Biochemist: This site on a class I glutamine amidotransferase mixes small hydrophobic side chains with carboxylates and exposed loop backbone. How does an antibody cover the greasy parts while still giving the polar groups partners?

The target sequence is: MAGEIPLLGVCLGHQAVCEVYGGTVTYAKALMHGKTSRAEVVGRHPLFTGMPDCFDVGRYHSLAVAPETLPNELEVLAVADDGEIMAVGHKEKAVYGLQFHPESILTPNGPDIIRNFLRM

The starting antibody Fv is: VH: QVQLVQSGAEVKKPGSSVKVSCKASGYTFTEYFISWVRQAPGQGLEWMGRILSLYRIINYAQKFQGRVTITADKSTSTAYMELSSLRSEDTAVYYCARSLSPPLFRTGLAYWGQGTTVTVSS VL: QSVLTQPPSASGTPGQRVTISCSGSSSIRESTPINWYQQLPGTAPKLLIYDNNKRPRGVPDRFSGSKSGTSASLAISGLQSEDEADYYCAAAIGPEGLIVFGGGIKLTVL

Predicted complex (target, then binder):
């Protein structure tokens, strides 16, 4: 299924993507219940085309991928100012994950990310 | 106490390569970016690239793409920068520097090595 | 074309306030954080201001930073002779976060 049709996992879906490839999900560094973080993009990627290099993200999670367990198939695409991974992409397949909610009012640039994904 | 200690000065001929080491201590090596920055005599600062071992991220400045290789050895907490096909214009002091906050890299370089002078002359 | 432009020099007298400027090209967005470094002669640079206006631990509060649009300023109040140094602004550009430095400004304390 993965790699035949583009797939974007959001929040729990992001964690599931990481687990499918062998990553471990554990407690996040901080409980995020409707909170804003500052995220940084960590490389050029089509998912973030036209995005500012730093942007606010809405977070609603208590679990996150343990960074030392990140599978080799996945690359980090964005990180938050508290050190958590905010986005991953598969190195070969069209499989992506966002730990933050692009649909949230707390993520003003979220629609741009969704449009970028749909154009891929 | 965060400390970055670099290898000693090098004198090189044009066309050769140089590999500078940067041994880190006082923090969790794999969690922070280490950048390499050079400064030619009387000139400003020039960023070359960086590495973050934990997330396996390496980035290079476009000017050095193809000539610079940045690596890290987790077991010795040491970062390396290798610059190939040296020219006289590569004569500079080369610094390693650690980012302020893990895993961020846009908030600046808070801790700097002492610098390594590389002289390229025939 | 320079991404960050600084005048080559500036001066002030002890006890005064000086402002050092840094002008960004179109590559610098309003959201792009600006960092500042101080470099004393013969030494490695020192991070002085990060994220436009924040001071790392150990940097005196007489150093302050600000940003308006794509332009940034470093202000030094109570100028001291040891503040004579080169000052660089810097930013991480684009999604790759390629770091660029301004050309540097030599501050002379008269």
């Amino acid at each position: 299924m993965a790699g035949e049709i583009p797939l974007l996992g959001v929040c729990l879906g992001h964690q599931a993507v990481c687990e499918v490839y062998g990553g471990t999900v554990t407690y996040a560094k901080a409980l995020m219940h409707g909170k804003t973080s500052r995220a940084e993009v960590v490389g050029r990627h089509p998912l973030f085309t036209g995005m500012p290099d730093c942007f606010d993200v809405g977070r609603y999670h208590s679990l996150a991928v343990a960074p030392e367990t990140l599978p080799n198939e996945l690359e980090v695409l964005a990180v938050a100012d508290d050190g958590e991974i905010m986005a991953v992409g598969h190195k070969e397949k069209a499989v992506y994950g966002l730990q933050f909610h692009p649909e949230s009012i707390l993520t003003p640039n979220g629609p741009d990310i969704i449009r970028n994904f749909l154009r891929m | 106490q965060v400390q970055l200690v670099q290898s000693g000065a090098e004198v090189k001929k044009p066309g050769s390569s140089v590999k500078v080491s940067c041994k880190a201590s006082g923090y969790t090596f794999t969690e922070y970016f280490i950048s390499w920055v050079r400064q030619a005599p009387g000139q400003g600062l020039e960023w070359m690239g960086r590495i973050l071992s934990l997330y396996r991220i390496i980035n290079y400045a476009q000017k050095f793409q193809g000539r610079v290789t940045i690596t890290a050895d987790k077991s010795t907490s040491t970062a390396y920068m290798e610059l190939s096909s040296l020219r006289s214009e590569d004569t500079a002091v080369y610094y390693c520097a650690r980012s302020l906050s893990p895993p961020l890299f846009r908030t600046g370089l808070a801790y700097w090595g002492q610098g390594t002078t590389v002289t390229v002359s025939s | 074309q320079s991404v960050l432009t600084q005048p080559p020099s500036a001066s002030g007298t002890p006890g005064q306030r000086v402002t050092i400027s840094c002008s960004g090209s179109s590559s610098i967005r309003e959201s792009t954080p600006i960092n500042w470094y101080q470099q004393l002669p013969g030494t490695a640079p020192k991070l002085l201001i990060y994220d436009n206006n924040k001071r790392p631990r150990g940097v005196p509060d007489r150093f302050s930073g600000s940003k308006s649009g794509t332009s940034a300023s470093l202000a030094i109040s109570g100028l001291q002779s040891e503040d004579e140094a080169d000052y660089y602004c810097a930013a991480a550009i684009g999604p790759e976060g390629l770091i660029v430095f301004g050309g540097g400004i030599k501050l002379t304390v008269l």

Structural biologist: All structures and outcomes here are computed predictions, untested by experiment. Binder residues carry HC or LC for heavy or light chain, and unlabelled residues are the target's. Numbering is sequential along each chain.

At the start, in CDR-H2, HC Y55 lies against P67, V76, V79 and I85, while HC R56 hydrogen-bonds to loop backbone. HC I57 and, from CDR-H3, HC F105 cover V42. Salt bridges join HC R106 to D53 and, in CDR-L3, LC E96 to R44. Each mutant is compared with the template, the best design so far.

Biochemist: What happens with HC Y55F/L104Y and LC G94E?

Structural biologist: Predicted affinity decreases sharply, and no reliable pose emerges. HC Y55F removes the hydroxyl that bonds to the G83 backbone. HC L104Y enlarges a residue resting on E40 and D81, and LC G94E puts an acid near D53. Any of these could be responsible.

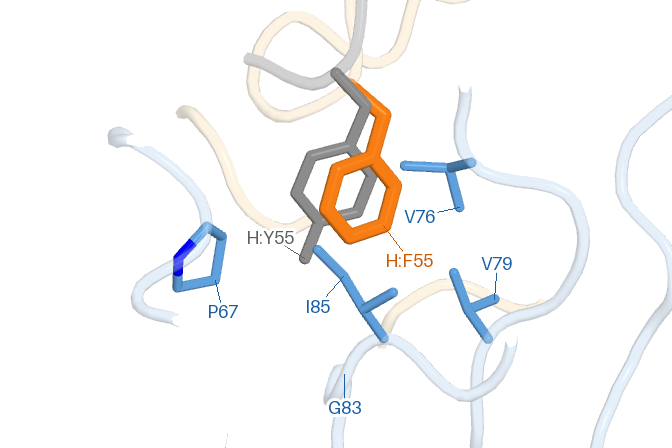
HC Y55F is shown with P67, V76, V79, G83 and I85, with the old side chain gray, the new one orange and target residues blue. These views use one predicted model apiece and draw its polar contacts as dashes; some don't hold up in repeat predictions, and the text doesn't count them.

Biochemist: And HC F105W with LC S31D/E96W?

Structural biologist: Computed binding goes down, with the binder's placement uncertain. Bulky tryptophans replace both the phenyl ring on V42 and the acid paired with R44, so crowding or the missing charge may matter. LC S31 only grazes P52 in the template.

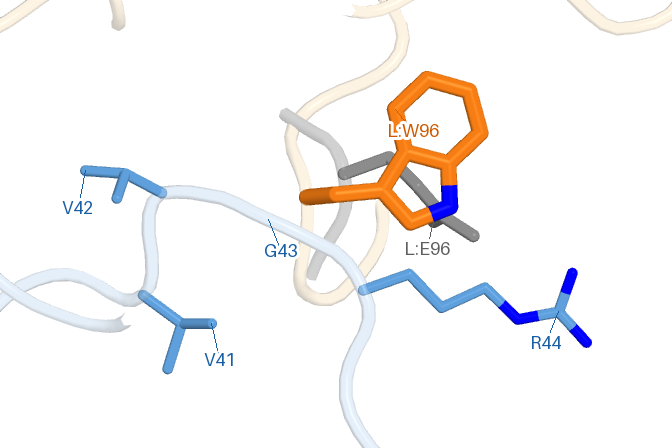
LC E96W is shown beside V41, V42, G43 and R44.

Biochemist: How does HC Y55L/R106Y fare?

Structural biologist: The predicted effect is strongly negative. There is no trustworthy pose to inspect, but leucine cannot reproduce the tyrosine's hydrogen bond to G83, and tyrosine cannot replace the arginine's charge at D53.

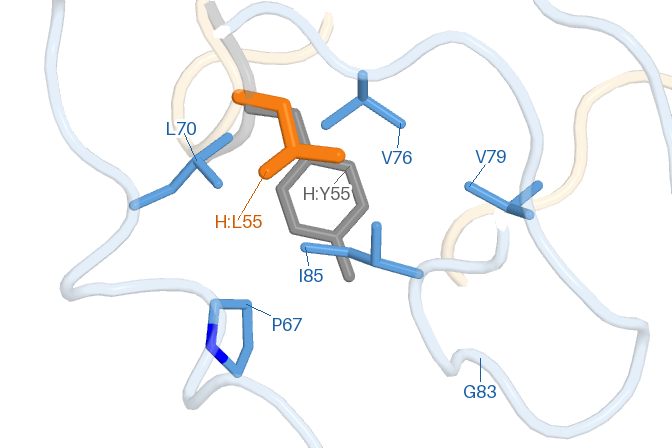
HC Y55L is overlaid on the template's pose, near P67, V76, V79 and I85.

Biochemist: What about HC P103F/T107S with LC S31E?

Structural biologist: The modelled interface improves, and this becomes the template. HC P103 touches V79 and G83, whereas the phenylalanine lies against D82 and G83, perhaps covering that loop better. HC T107S gives up a glancing contact with E40, LC E31 still only brushes P52, and HC F105 loses its backbone hydrogen bond to E40. The new ring is a plausible contributor, but its effect is not isolated.

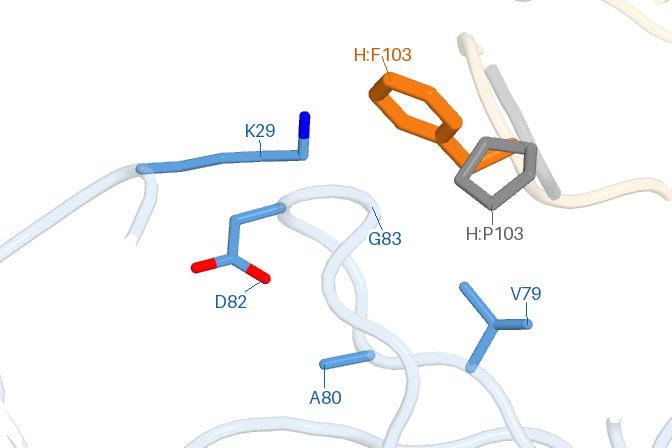
HC P103F is shown with K29, V79, A80, D82 and G83.

Biochemist: What comes of HC Y55L/I57S/F103Y?

Structural biologist: Computed binding goes down steeply, leaving no dependable pose. In the template, HC Y55 and HC I57 together cover V42, P67, V76, V79 and I85. Shrinking both probably uncovers that hydrophobic surface, though the added hydroxyl on HC Y103 cannot be judged separately.

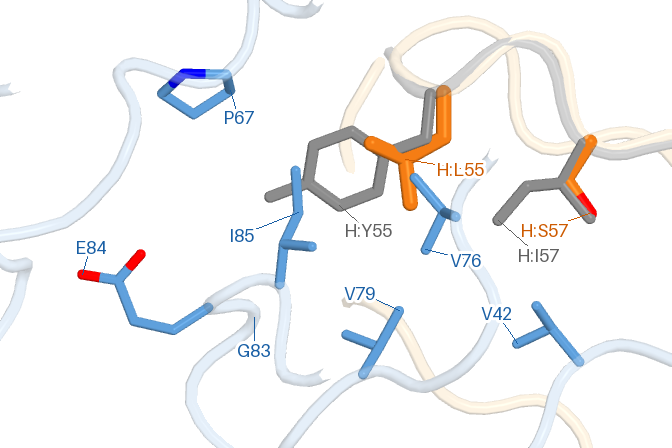
HC Y55L/I57S is overlaid on the template's pose, near V42, P67, V76, V79 and I85.

Biochemist: And HC S53L alone?

Structural biologist: Predicted affinity increases, so the leucine is carried forward. Neither residue makes a lasting target contact, so the contacts do not explain it. An effect on the shape of CDR-H2 is one possibility.

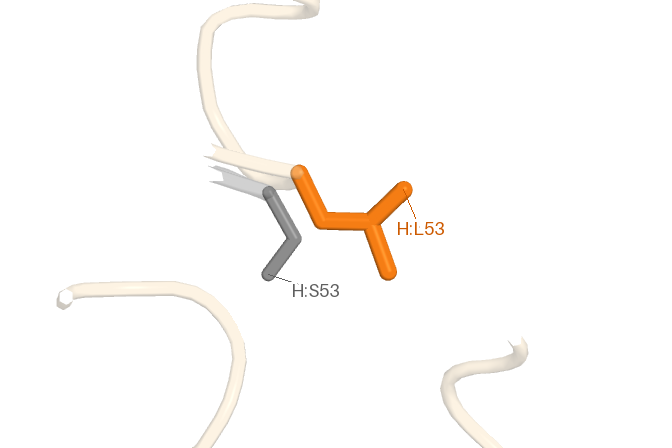
HC S53L is shown with no target residue close enough to draw.

Biochemist: What does HC F105V with LC E96Y do?

Structural biologist: The modelled interface deteriorates badly, and the pose is unresolved. Valine offers V42 less surface than phenylalanine does, and tyrosine removes the negative charge beside R44. Both aromatic replacements of LC E96 come with a change at HC F105, so the two positions cannot be disentangled.

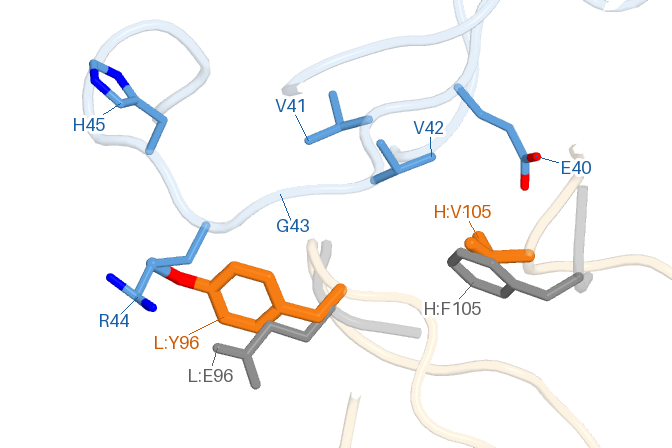
HC F105V and LC E96Y are shown along the target stretch from E40 to H45.

Biochemist: How about HC F33S?

Structural biologist: The predicted effect is positive, and the mutation joins the template. This CDR-H1 position has no steady target contact before or after. Elsewhere, LC P95 gains packing against G43 and HC L54 leaves E68, suggesting that removing the ring lets the binder settle a little differently.

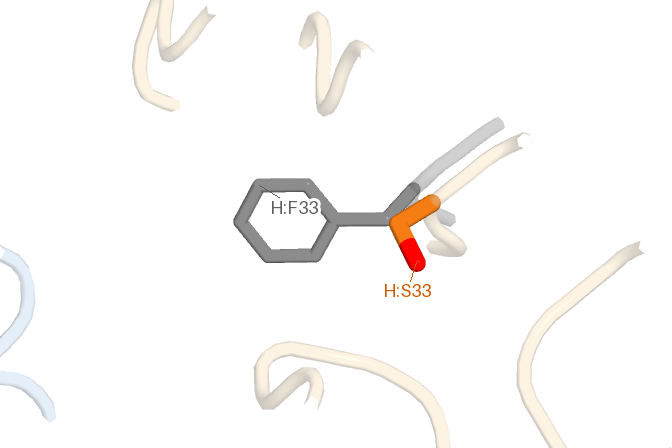
HC F33S is shown without target residues, as none lies near enough.

Biochemist: And HC F105I with LC P95H?

Structural biologist: Computed binding goes up, and both mutations are kept. LC P95 rests on G43 and R44. The histidine preserves its backbone hydrogen bond with G43 but reaches V41, F48, M51 and D53, and also bonds to the M51 backbone. An imidazole suits such mixed surroundings, offering a flat face and polar nitrogens. Meanwhile HC I105 still covers V42 and restores the backbone bond to E40, so either mutation may contribute.

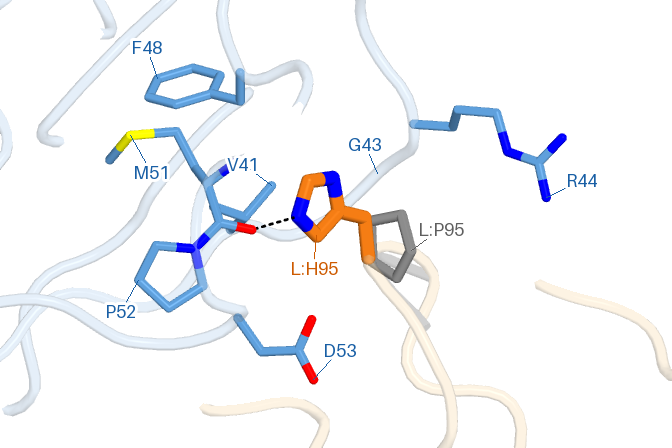
LC P95H is shown among V41, G43, F48, M51 and D53.

Biochemist: What is the result for HC R56N/R106V?

Structural biologist: A large decrease in predicted affinity, with no credible pose. In the template, HC R56 bonds to the backbones of L70 and P71. HC R106 now pairs with E40, bonds to the V41 backbone and lies against D53. The shorter, neutral replacements probably cannot reach all those partners.

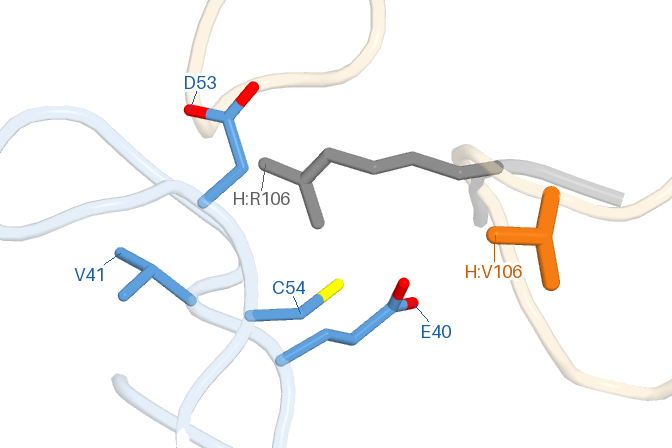
HC R106V is overlaid on the template's pose beside E40, V41, D53 and C54.

Biochemist: And for HC L54R/R56M/R106Y?

Structural biologist: The predicted effect is severely negative, and the binder cannot be placed reliably. The same two arginines go, this time for larger replacements, which suggests that bulk is no substitute for their charge and hydrogen bonds. HC L54R complicates that reading by putting a charge where leucine touches P67.

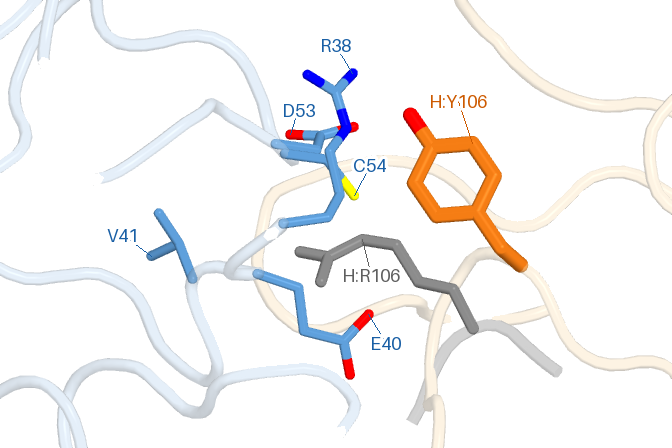
HC R106Y is overlaid on the template's pose near R38, E40, V41 and D53.

Biochemist: Where does HC I57V/R106L land?

Structural biologist: The modelled interface deteriorates. HC V57 still touches V42. HC L106 contacts E40 and bonds to it through its own backbone, but the salt bridge and the bond to V41 disappear. The light chain also shifts: LC H95 loses V41, F48 and its G43 bond, while LC R29 and LC G94 gain hydrogen bonds. Losing the arginine seems the likelier cause.

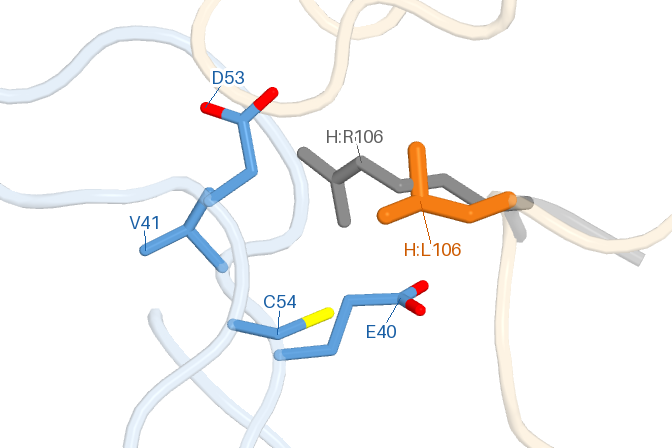
HC R106L is shown with E40, V41, D53 and C54.

Biochemist: What about LC G94N by itself?

Structural biologist: Predicted affinity decreases. Glycine hardly reaches D53, whereas asparagine makes hydrogen bonds with E40, V41, G43 and D53. However, HC R106 loses its V41 bond and D53 contact, and LC H95 comes off V41. The asparagine appears to compete with its neighbors for the same partners, so its new contacts come at a price.

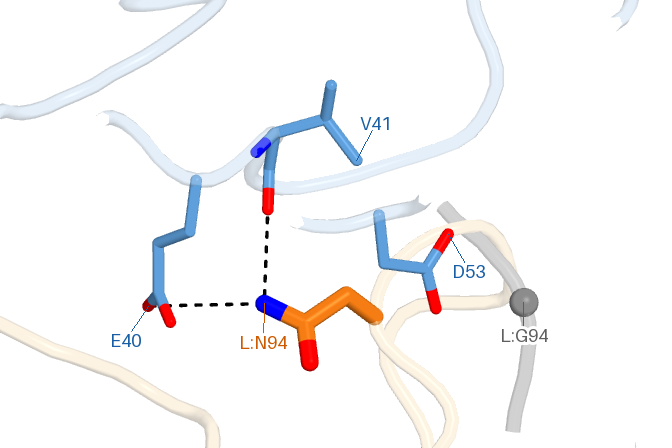
LC G94N is shown near E40, V41 and D53, with the template overlaid on the mutant's pose.

Biochemist: How does HC L54Y/F103Y compare?

Structural biologist: Computed binding is about the same, so the template stays. Both tyrosines hydrogen-bond to K29 and retain the earlier packing, but HC Y55 slips off P67 and V76 toward G83. The polar gains may be offset by lost hydrophobic contact.

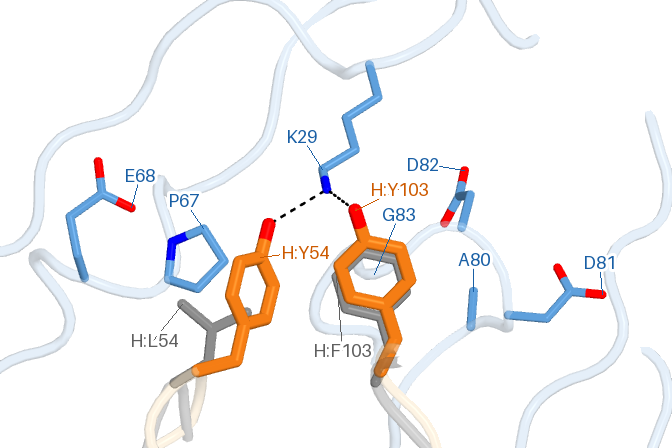
HC L54Y/F103Y is shown with K29, P67, D82 and G83.

Biochemist: And HC L104T?

Structural biologist: The predicted effect is roughly neutral, and the leucine is retained. Threonine trades packing against E40 and D81 for a hydrogen bond to E40. HC R106 gains contact with E40, while LC E96 loses G43. This acidic edge seems to accept either side chain.

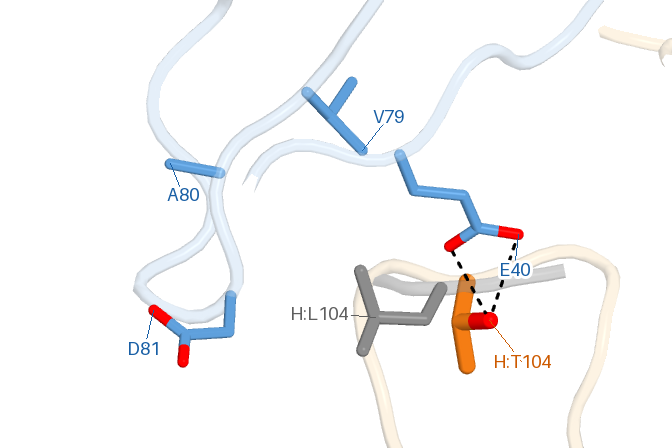
HC L104T is shown beside E40, V79, A80 and D81.

Biochemist: What happens with HC Y55T/I57Q and LC E31R?

Structural biologist: The modelled interface deteriorates greatly. HC T55 keeps only V76 of the tyrosine's partners, and HC Q57 bonds to the V42 backbone instead of packing against that residue. LC R31 forms a salt bridge with D56 but sits near the like charge of R38. Other like charges approach too, HC E31 with E68 and HC R56 with K91. The new polar bonds probably cannot repay the lost hydrophobic cover and added repulsion.

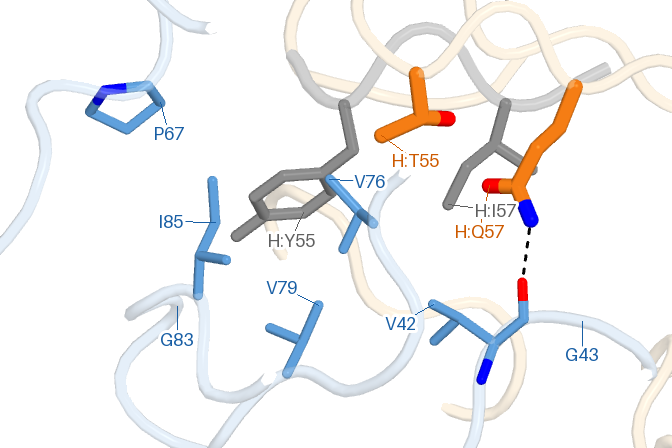
HC Y55T/I57Q is shown with V42, P67, V76, V79 and I85.

Biochemist: Which design is best overall?

Structural biologist: The one carrying HC F33S/S53L/P103F/F105I/T107S and LC S31E/P95H. Its predicted binding is far better than the start's, and its interface is modelled with confidence.

Its sequence is: VH: QVQLVQSGAEVKKPGSSVKVSCKASGYTFTEYSISWVRQAPGQGLEWMGRILLLYRIINYAQKFQGRVTITADKSTSTAYMELSSLRSEDTAVYYCARSLSPFLIRSGLAYWGQGTTVTVSS VL: QSVLTQPPSASGTPGQRVTISCSGSSSIREETPINWYQQLPGTAPKLLIYDNNKRPRGVPDRFSGSKSGTSASLAISGLQSEDEADYYCAAAIGHEGLIVFGGGIKLTVL

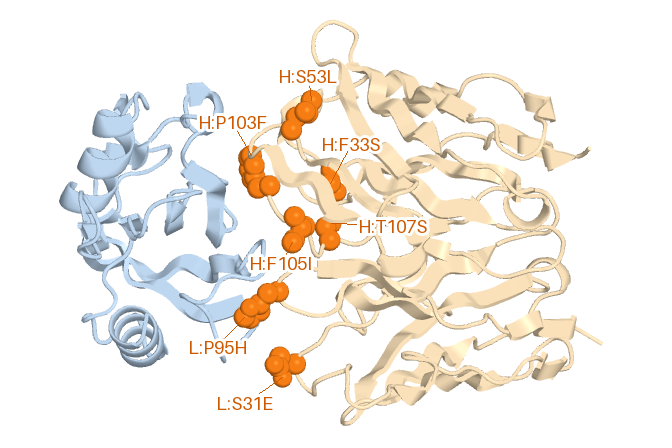
The whole final complex is shown with the target pale blue, the binder pale orange and side chains that differ from the start as orange spheres.

Biochemist: So what does this target want from a binder?

Structural biologist: The predictions favor tyrosine at HC 55, with its ring on P67, V76, V79 and I85 and its hydroxyl at G83. They favor hydrophobic residues at HC 57 and HC 105 over V42, and arginine at HC 106 between E40 and D53. HC R56 supplies hydrogen bonds to loop backbone, and LC E96 pairs with R44. The best design also has an aromatic ring at HC 103 and a histidine at LC 95 reaching F48 and M51. Most of this rests on combined mutations, whereas the predicted benefits of HC S33 and HC L53, both outside direct contact, are each seen alone.

The predictions argue against shrinking HC Y55, making HC I57 polar, replacing those charged residues with neutral ones, or giving LC G94 a side chain that crowds its neighbors. Extra hydrogen bonds bring no computed gain here when they displace existing contacts.